Changing an antibody Fv against a TonB C-terminal domain-containing protein

Our target is a bacterial TonB C-terminal domain-containing protein: MTNLALLPMPVPSKVRPYTLVAVFEVDEQGHAKLLHFNESKDASYNKKIRAMLAEIRFRPATKPDGTPVRDTTSIVAEARL

Our starting Fv, numbered sequentially along each chain, is: VH: QVQLVQSGAEVKKPGSSVKVSCKASGGTFNLRIASWVRQAPGQGLEWMGWIFLSSGLTNYAQKFQGRVIITADESSNTAYMELNSLKSEDTAVYYCAKTAYYRGGGLLIIDGWAFDIWGQGTMVTVSS VL: DIVLTQTPLSLPVSLGDQASISCRSSQSSSSSFARSFLHWYLQKPGQSPKLLIYKLSNRFSGVPDRFSGSGSGTDFTLKISRVEAEDLGVYFCSQTTYKLPITFGAGTKLELK

Every structure and outcome here is a computed prediction, and none comes from an experiment.

1. We begin with heavy-chain S54A and S55F and light-chain S32Y. The heavy-chain serines hydrogen-bond to target Glu78 and Thr19 respectively, and the light-chain serine rests against target Arg70. When these changes are introduced, the predicted complex is weaker, so we keep the starting design. The mutant has no reliable pose. Losing both hydrogen bonds is a plausible cause, but we cannot separate the changes.

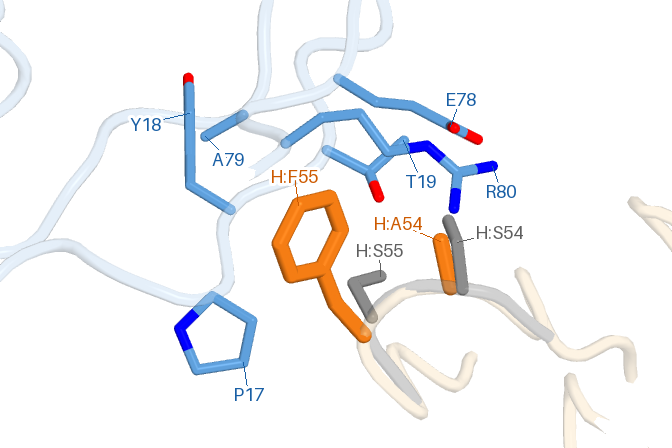
Heavy-chain S55F and S54A are laid onto the earlier pose, with old side chains gray, new ones orange and target residues, including Thr19 and Glu78, blue. Here and below, any dashes link polar atoms that lie close in one sampled model; a bond that most other predictions lack is treated as absent in the text.

2. Next, heavy-chain L107I alters a CDR-H3 leucine lying against target Ala5, Ile75 and Ala77. Relative to the best design so far, it is predicted to bind about the same, and we leave it aside. The isoleucine meets target Val76 and Ala77 while contacts shift elsewhere, so gains and losses may balance.

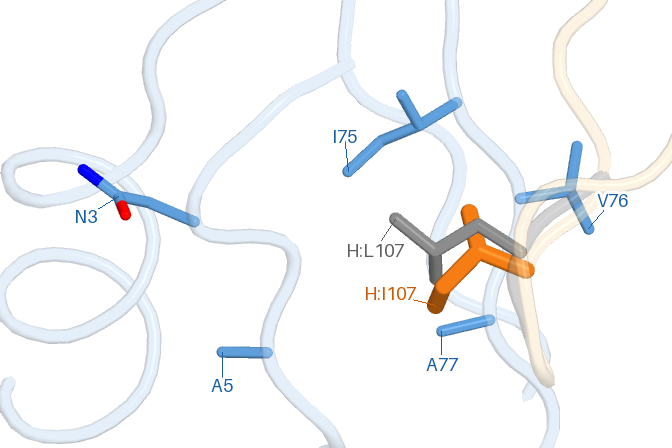
Heavy-chain L107I is shown with target Ala5, Ile75, Val76 and Ala77.

3. Heavy-chain L108M replaces the neighboring leucine, which touches target Val76 and shares a backbone hydrogen bond with it. This mutant is expected to bind more tightly, and it becomes the best design so far. Methionine keeps the same contacts, so they do not explain the gain. Perhaps its flexible, unbranched side chain settles more easily against the target strand.

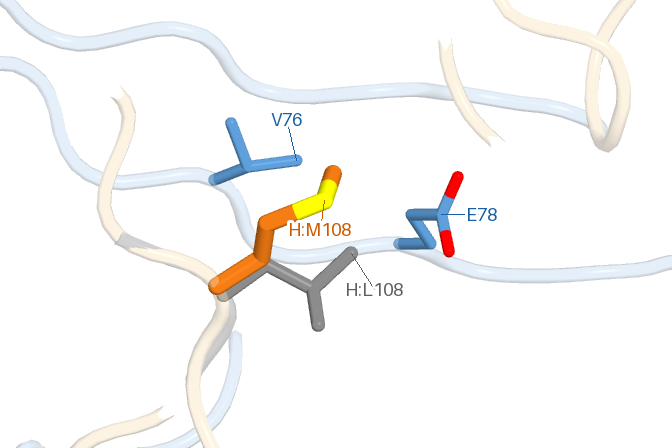
Heavy-chain L108M is shown with target Val76 and Glu78.

4. Now take heavy-chain S55R and L57R with light-chain S36G. Both original CDR-H2 residues contact target Thr19, while the light-chain serine hydrogen-bonds to target Asp71 and Thr72. Predicted affinity after these changes is greatly reduced, and no dependable pose emerges. The arginines may crowd target Thr19, and glycine has no hydroxyl to replace the serine's.

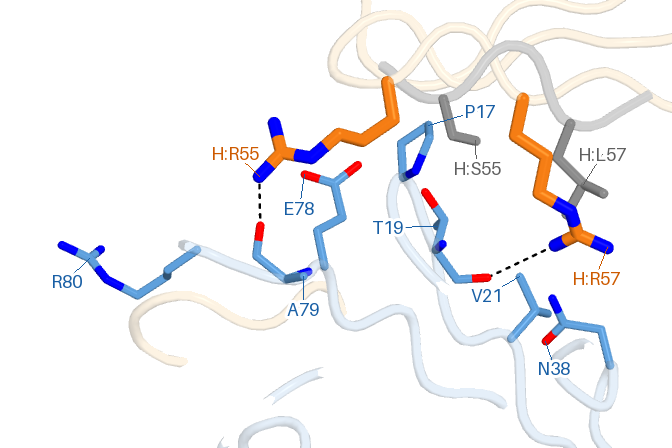
Heavy-chain S55R and L57R appear with target Pro17, Thr19, Val21 and Glu78.

5. Heavy-chain F52L comes with light-chain R35L and Y98I. The phenylalanine covers target Thr19, Val21 and Val76, the arginine grazes target Val69 and Arg70, and the tyrosine leans on target Val23 and His36. With these changes, computed affinity falls sharply. The pose is uncertain, but leucine may be unable to span the strands as the aromatic ring does.

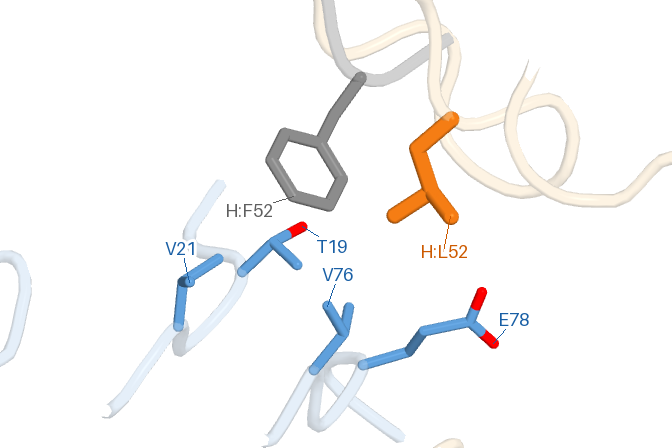
Heavy-chain F52L appears with target Thr19, Val21 and Val76.

6. We return to heavy-chain L107I, now beside heavy-chain Met108, where the leucine rests on target Ala77. Here the change lowers predicted binding. Isoleucine contacts target Ala5 and Ile75 instead. Since the same change is neutral in the starting design, its effect seems to depend on its neighbors.

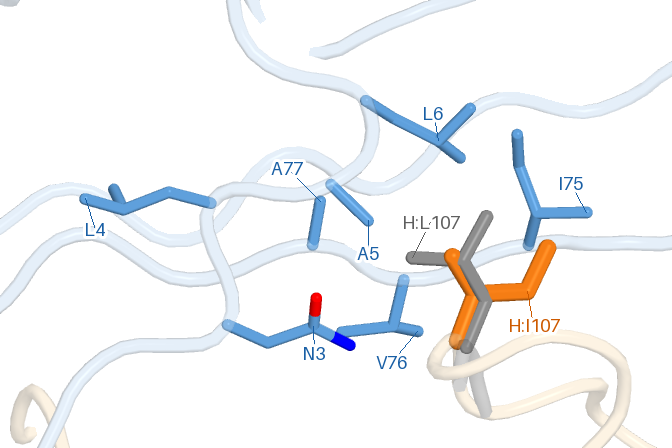
Heavy-chain L107I is drawn with target Ala5, Ile75 and Ala77.

7. Heavy-chain M108T joins light-chain Y98I and K99Q. The methionine holds target Val76, the tyrosine touches target Val23 and His36, and the lysine brushes that histidine. When all three are introduced, the modelled complex is weaker. These contacts survive, backbone bond included, although the smaller threonine and isoleucine may fill their spaces less well.

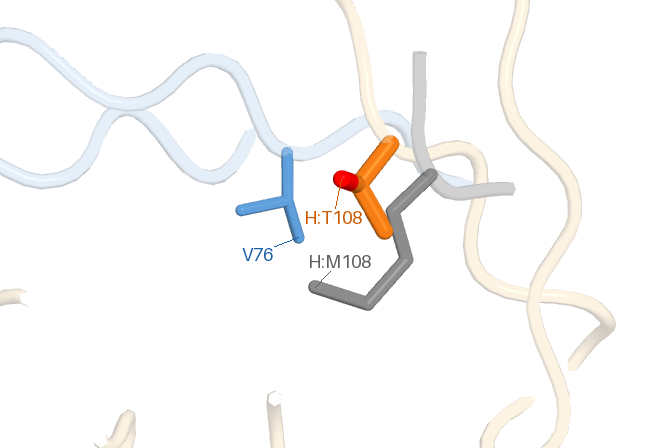
Heavy-chain M108T is drawn with target Val76.

8. Heavy-chain F52V, on its own, replaces the CDR-H2 ring lying over target Thr19, Val21 and Val76. Relative to the best design so far, it is predicted to bind worse, with no trustworthy pose. This time we can blame one position, and valine is probably too short to cover this largely nonpolar patch.

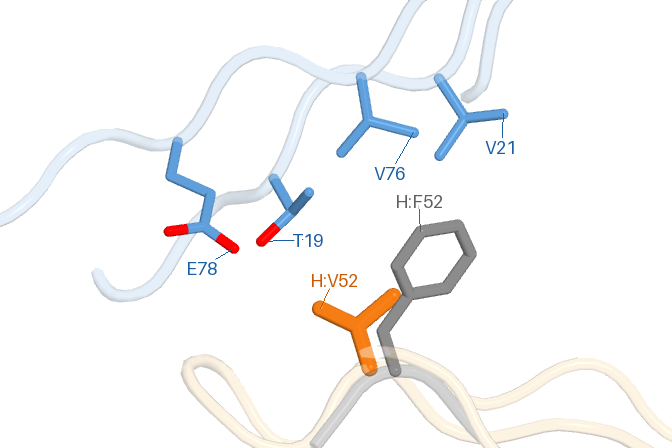
Heavy-chain F52V is shown with target Thr19, Val21 and Val76.

9. Heavy-chain A100K changes a CDR-H3 alanine that has no lasting contact with the target. The mutant is expected to bind about as well as the best design so far, and we do not keep it. The lysine also finds no steady partner, which may be why it matters little here.

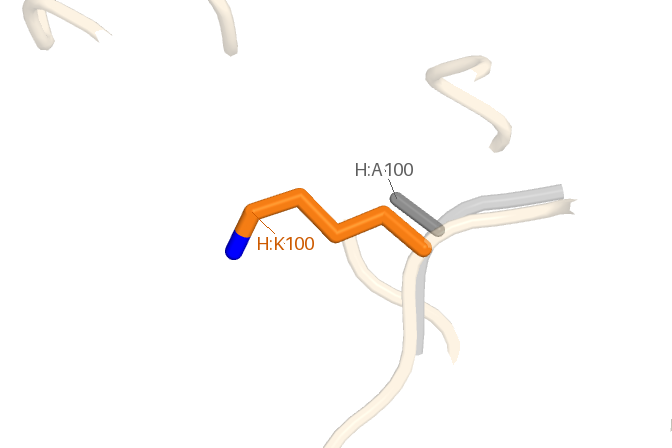
Heavy-chain A100K is shown with no target residue near enough to draw.

10. Now we combine heavy-chain L107I and D111L with light-chain P101T. The leucine touches target Ala77, the aspartate sits near the likewise negative target Asp71, and the proline makes no steady contact. Predicted affinity is greatly improved, and we carry all three forward. The isoleucine meets target Ile75, while the other new residues form no lasting contacts. Heavy-chain Ser55, Met108 and Ile110 gain packing against target Pro17, Glu78 and Ser74 respectively, although some light-chain contacts lapse. Relief of charge repulsion is an attractive explanation, since L107I alone has not helped, but no mutant isolates D111L or P101T.

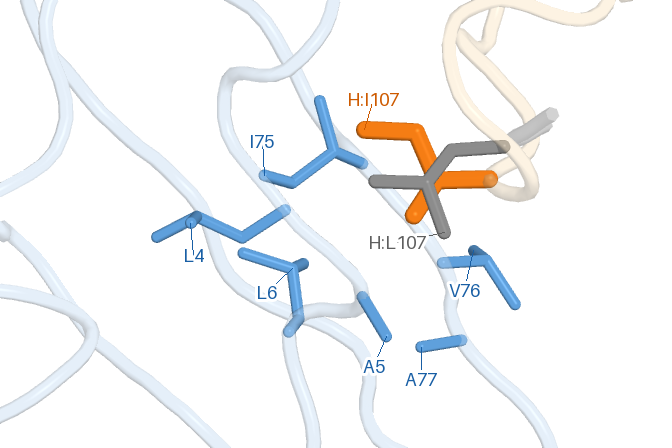
Heavy-chain L107I appears with target Leu6, Ile75 and Ala77.

11. Next come heavy-chain F29S, G104S and M108I. Of the old residues, only the methionine steadily engages the target, at Val76 and Glu78. With these changes, predicted affinity falls. Isoleucine keeps its hold on target Val76 but loses Glu78, and heavy-chain Ser104 just skims target Leu4. The shorter reach of isoleucine may contribute.

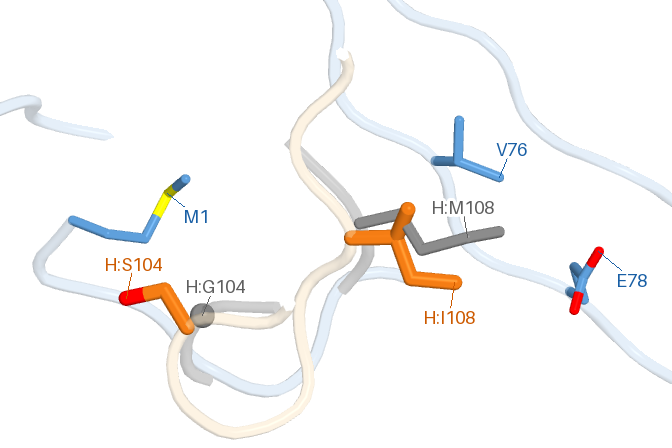
Heavy-chain M108I and G104S appear with target Met1, Val76 and Glu78.

12. Heavy-chain S54A and W113V accompany light-chain F33W. The serine hydrogen-bonds to target Glu78, the tryptophan covers target Val21 and hydrogen-bonds to target Ser74, and the phenylalanine grazes target Thr72. Here the changes lower computed binding steeply, leaving no convincing pose. Neither alanine nor valine can make those side-chain hydrogen bonds, which may be part of the cost.

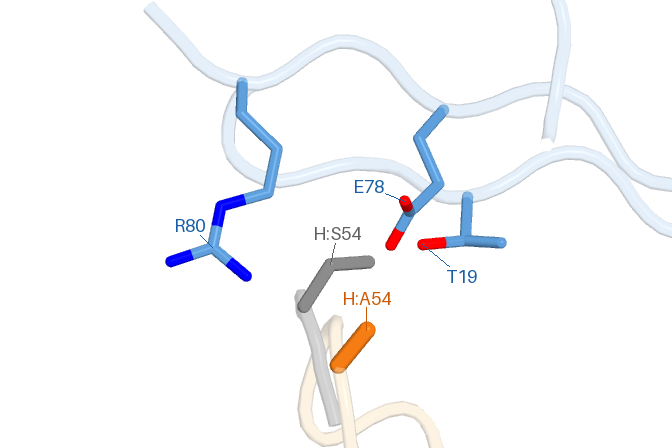
Heavy-chain S54A is drawn with target Thr19, Glu78 and Arg80.

13. Consider heavy-chain M108W and I110L with light-chain S30L. The methionine and isoleucine pair their backbones with target Val76 and Ser74 respectively, and the serine brushes target Glu25. When these changes are introduced, the predicted complex is much weaker. Heavy-chain Leu110 loses the backbone bond, and heavy-chain Trp108 keeps its own but no longer touches target Glu78. Nearby packing on target Ile75 also disappears. The new shapes may disturb how CDR-H3 lies along the strand.

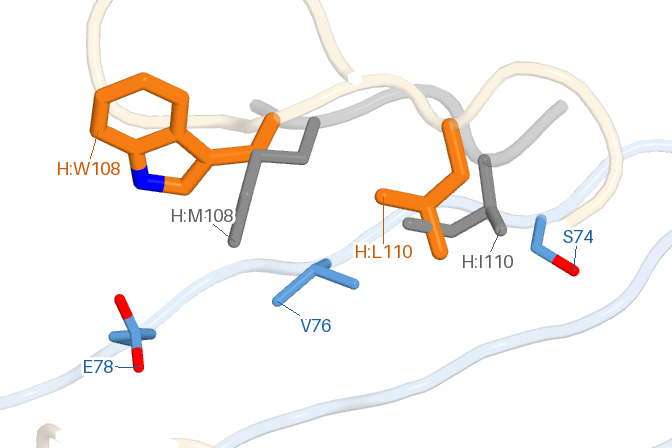
Heavy-chain M108W and I110L are drawn with target Ser74, Val76 and Glu78.

14. We revisit heavy-chain A100K, with the alanine still making no steady target contact. Relative to the best design so far, the mutant is predicted to bind worse. Lysine makes no steady contact either, so the contacts do not tell us why a once neutral change now costs something.

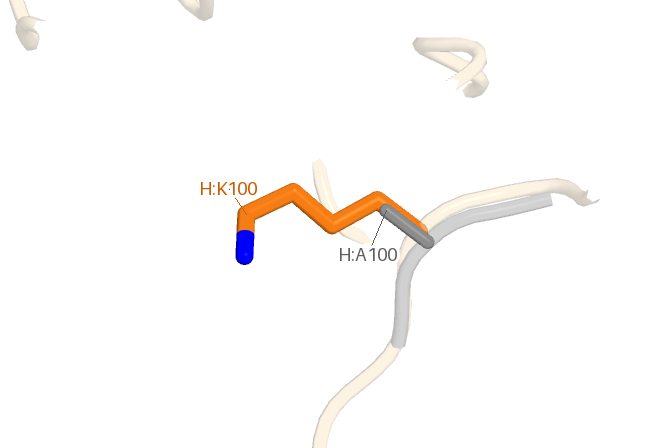
Heavy-chain A100K appears with no target residue within drawing range.

15. Heavy-chain G105V, I109D and W113Y all lie in CDR-H3. The glycine skims target Leu4, the isoleucine rests on target Ile75, and the tryptophan engages target Val21 and Ser74. This mutant is expected to bind far less tightly. Valine and aspartate make no steady contact, tyrosine only grazes target Val21, and heavy-chain Met108 loses its backbone bond. A charge facing a hydrophobic residue, together with a smaller ring, probably loosens the loop.

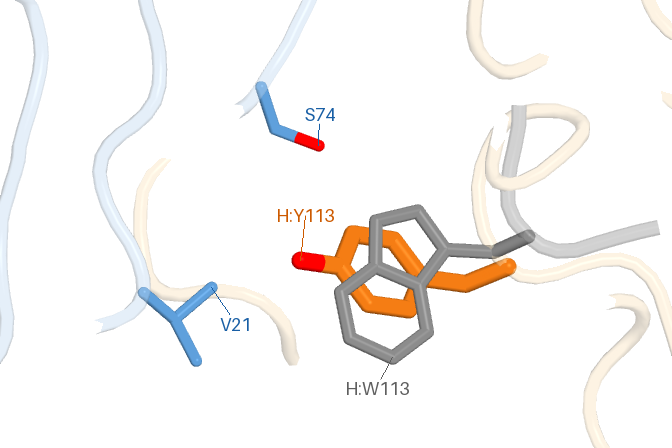
Heavy-chain W113Y is shown with target Val21 and Ser74.

16. Light-chain F33Q replaces a CDR-L1 ring that only brushes target Thr72. Predicted affinity is essentially unchanged, and we keep phenylalanine. Glutamine lightly touches target Leu35 and Thr72, while light-chain Ser32 trades hydrogen bonds to the target backbone for one to target Glu25. The ring seems to contribute little.

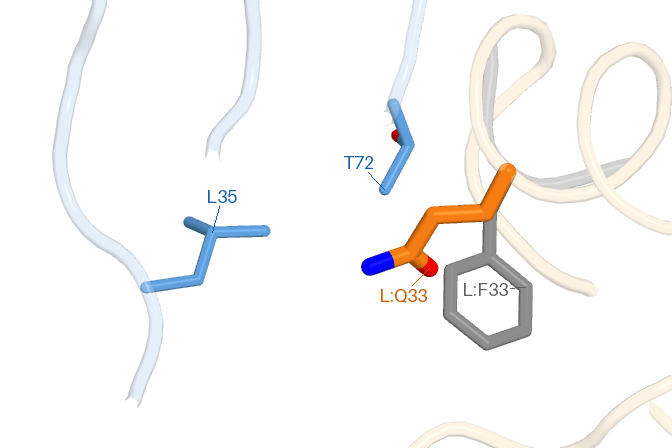
Light-chain F33Q is shown with target Leu35 and Thr72.

17. Heavy-chain F29S, L53P and G104I alter one residue in each heavy-chain CDR, none in steady contact with the target. With these changes, predicted affinity rises, and we keep them. The isoleucine packs against target Met1, heavy-chain Ser55 gains target Tyr18, and light-chain Arg35 bonds to the backbone of target Arg70, although heavy-chain Ile107 leaves target Ile75. The added hydrophobic contact may help, and proline may steady CDR-H2, but neither is tested alone.

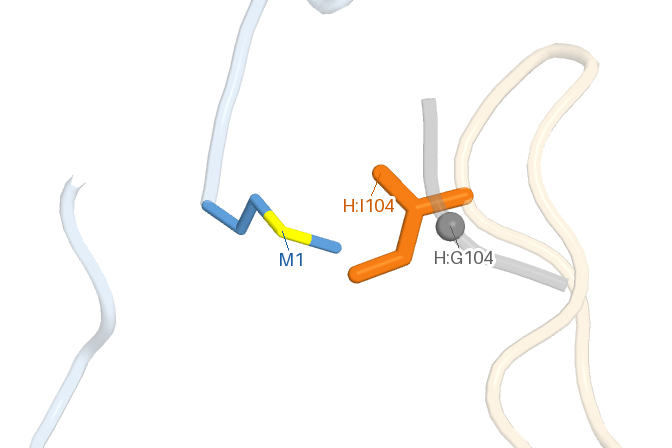
Heavy-chain G104I is shown with target Met1.

That mutant is the best design overall: VH: QVQLVQSGAEVKKPGSSVKVSCKASGGTSNLRIASWVRQAPGQGLEWMGWIFPSSGLTNYAQKFQGRVIITADESSNTAYMELNSLKSEDTAVYYCAKTAYYRIGGIMIILGWAFDIWGQGTMVTVSS VL: DIVLTQTPLSLPVSLGDQASISCRSSQSSSSSFARSFLHWYLQKPGQSPKLLIYKLSNRFSGVPDRFSGSGSGTDFTLKISRVEAEDLGVYFCSQTTYKLTITFGAGTKLELK

It carries heavy-chain F29S, L53P, G104I, L107I, L108M and D111L, plus light-chain P101T. Its interface is modelled with confidence, and it is predicted to bind far better than the starting design.

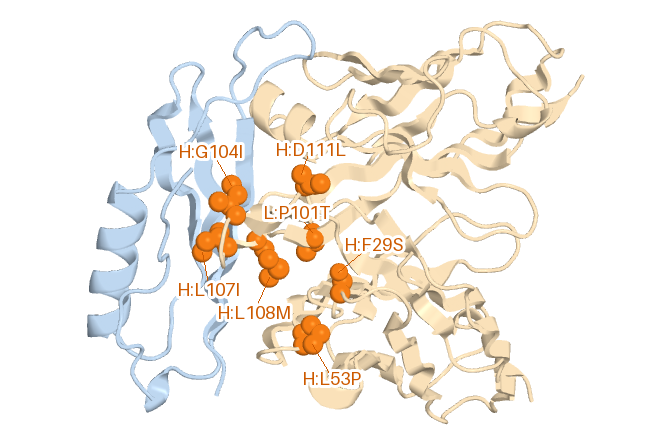
The whole final complex has the target in pale blue, the binder in pale orange and the side chains that differ from the start as orange spheres.

So what does this target want? The predictions favor a CDR-H3 running along the target strand from Ser74 to Val76, with backbone hydrogen bonds from heavy-chain Met108 and Ile110, and hydrophobic heavy-chain Ile109 against target Ile75. Methionine in place of heavy-chain Leu108 is the only gain we can assign to a single change.

They also favor keeping large aromatics at heavy-chain Phe52 and Trp113 over target Val21, and small hydrogen-bonding serines at heavy-chain positions 54 and 55 and light-chain position 36, facing target Glu78, Thr19 and Asp71 respectively. Of these, only heavy-chain Phe52 is tested alone. A hydrophobic side chain reaching target Met1 may add something. The salt bridges from heavy-chain Glu74 to target Arg80 and from light-chain Lys55 to target Asp71 persist but go untested.

Finally, the predictions argue against shrinking heavy-chain Phe52 or placing lysine at heavy-chain position 100. More tentatively, because the changes come in groups, they disfavor negative charge near target Asp71 or Ile75, bulky replacements for heavy-chain Ser55, and side chains that upset the backbone pairing.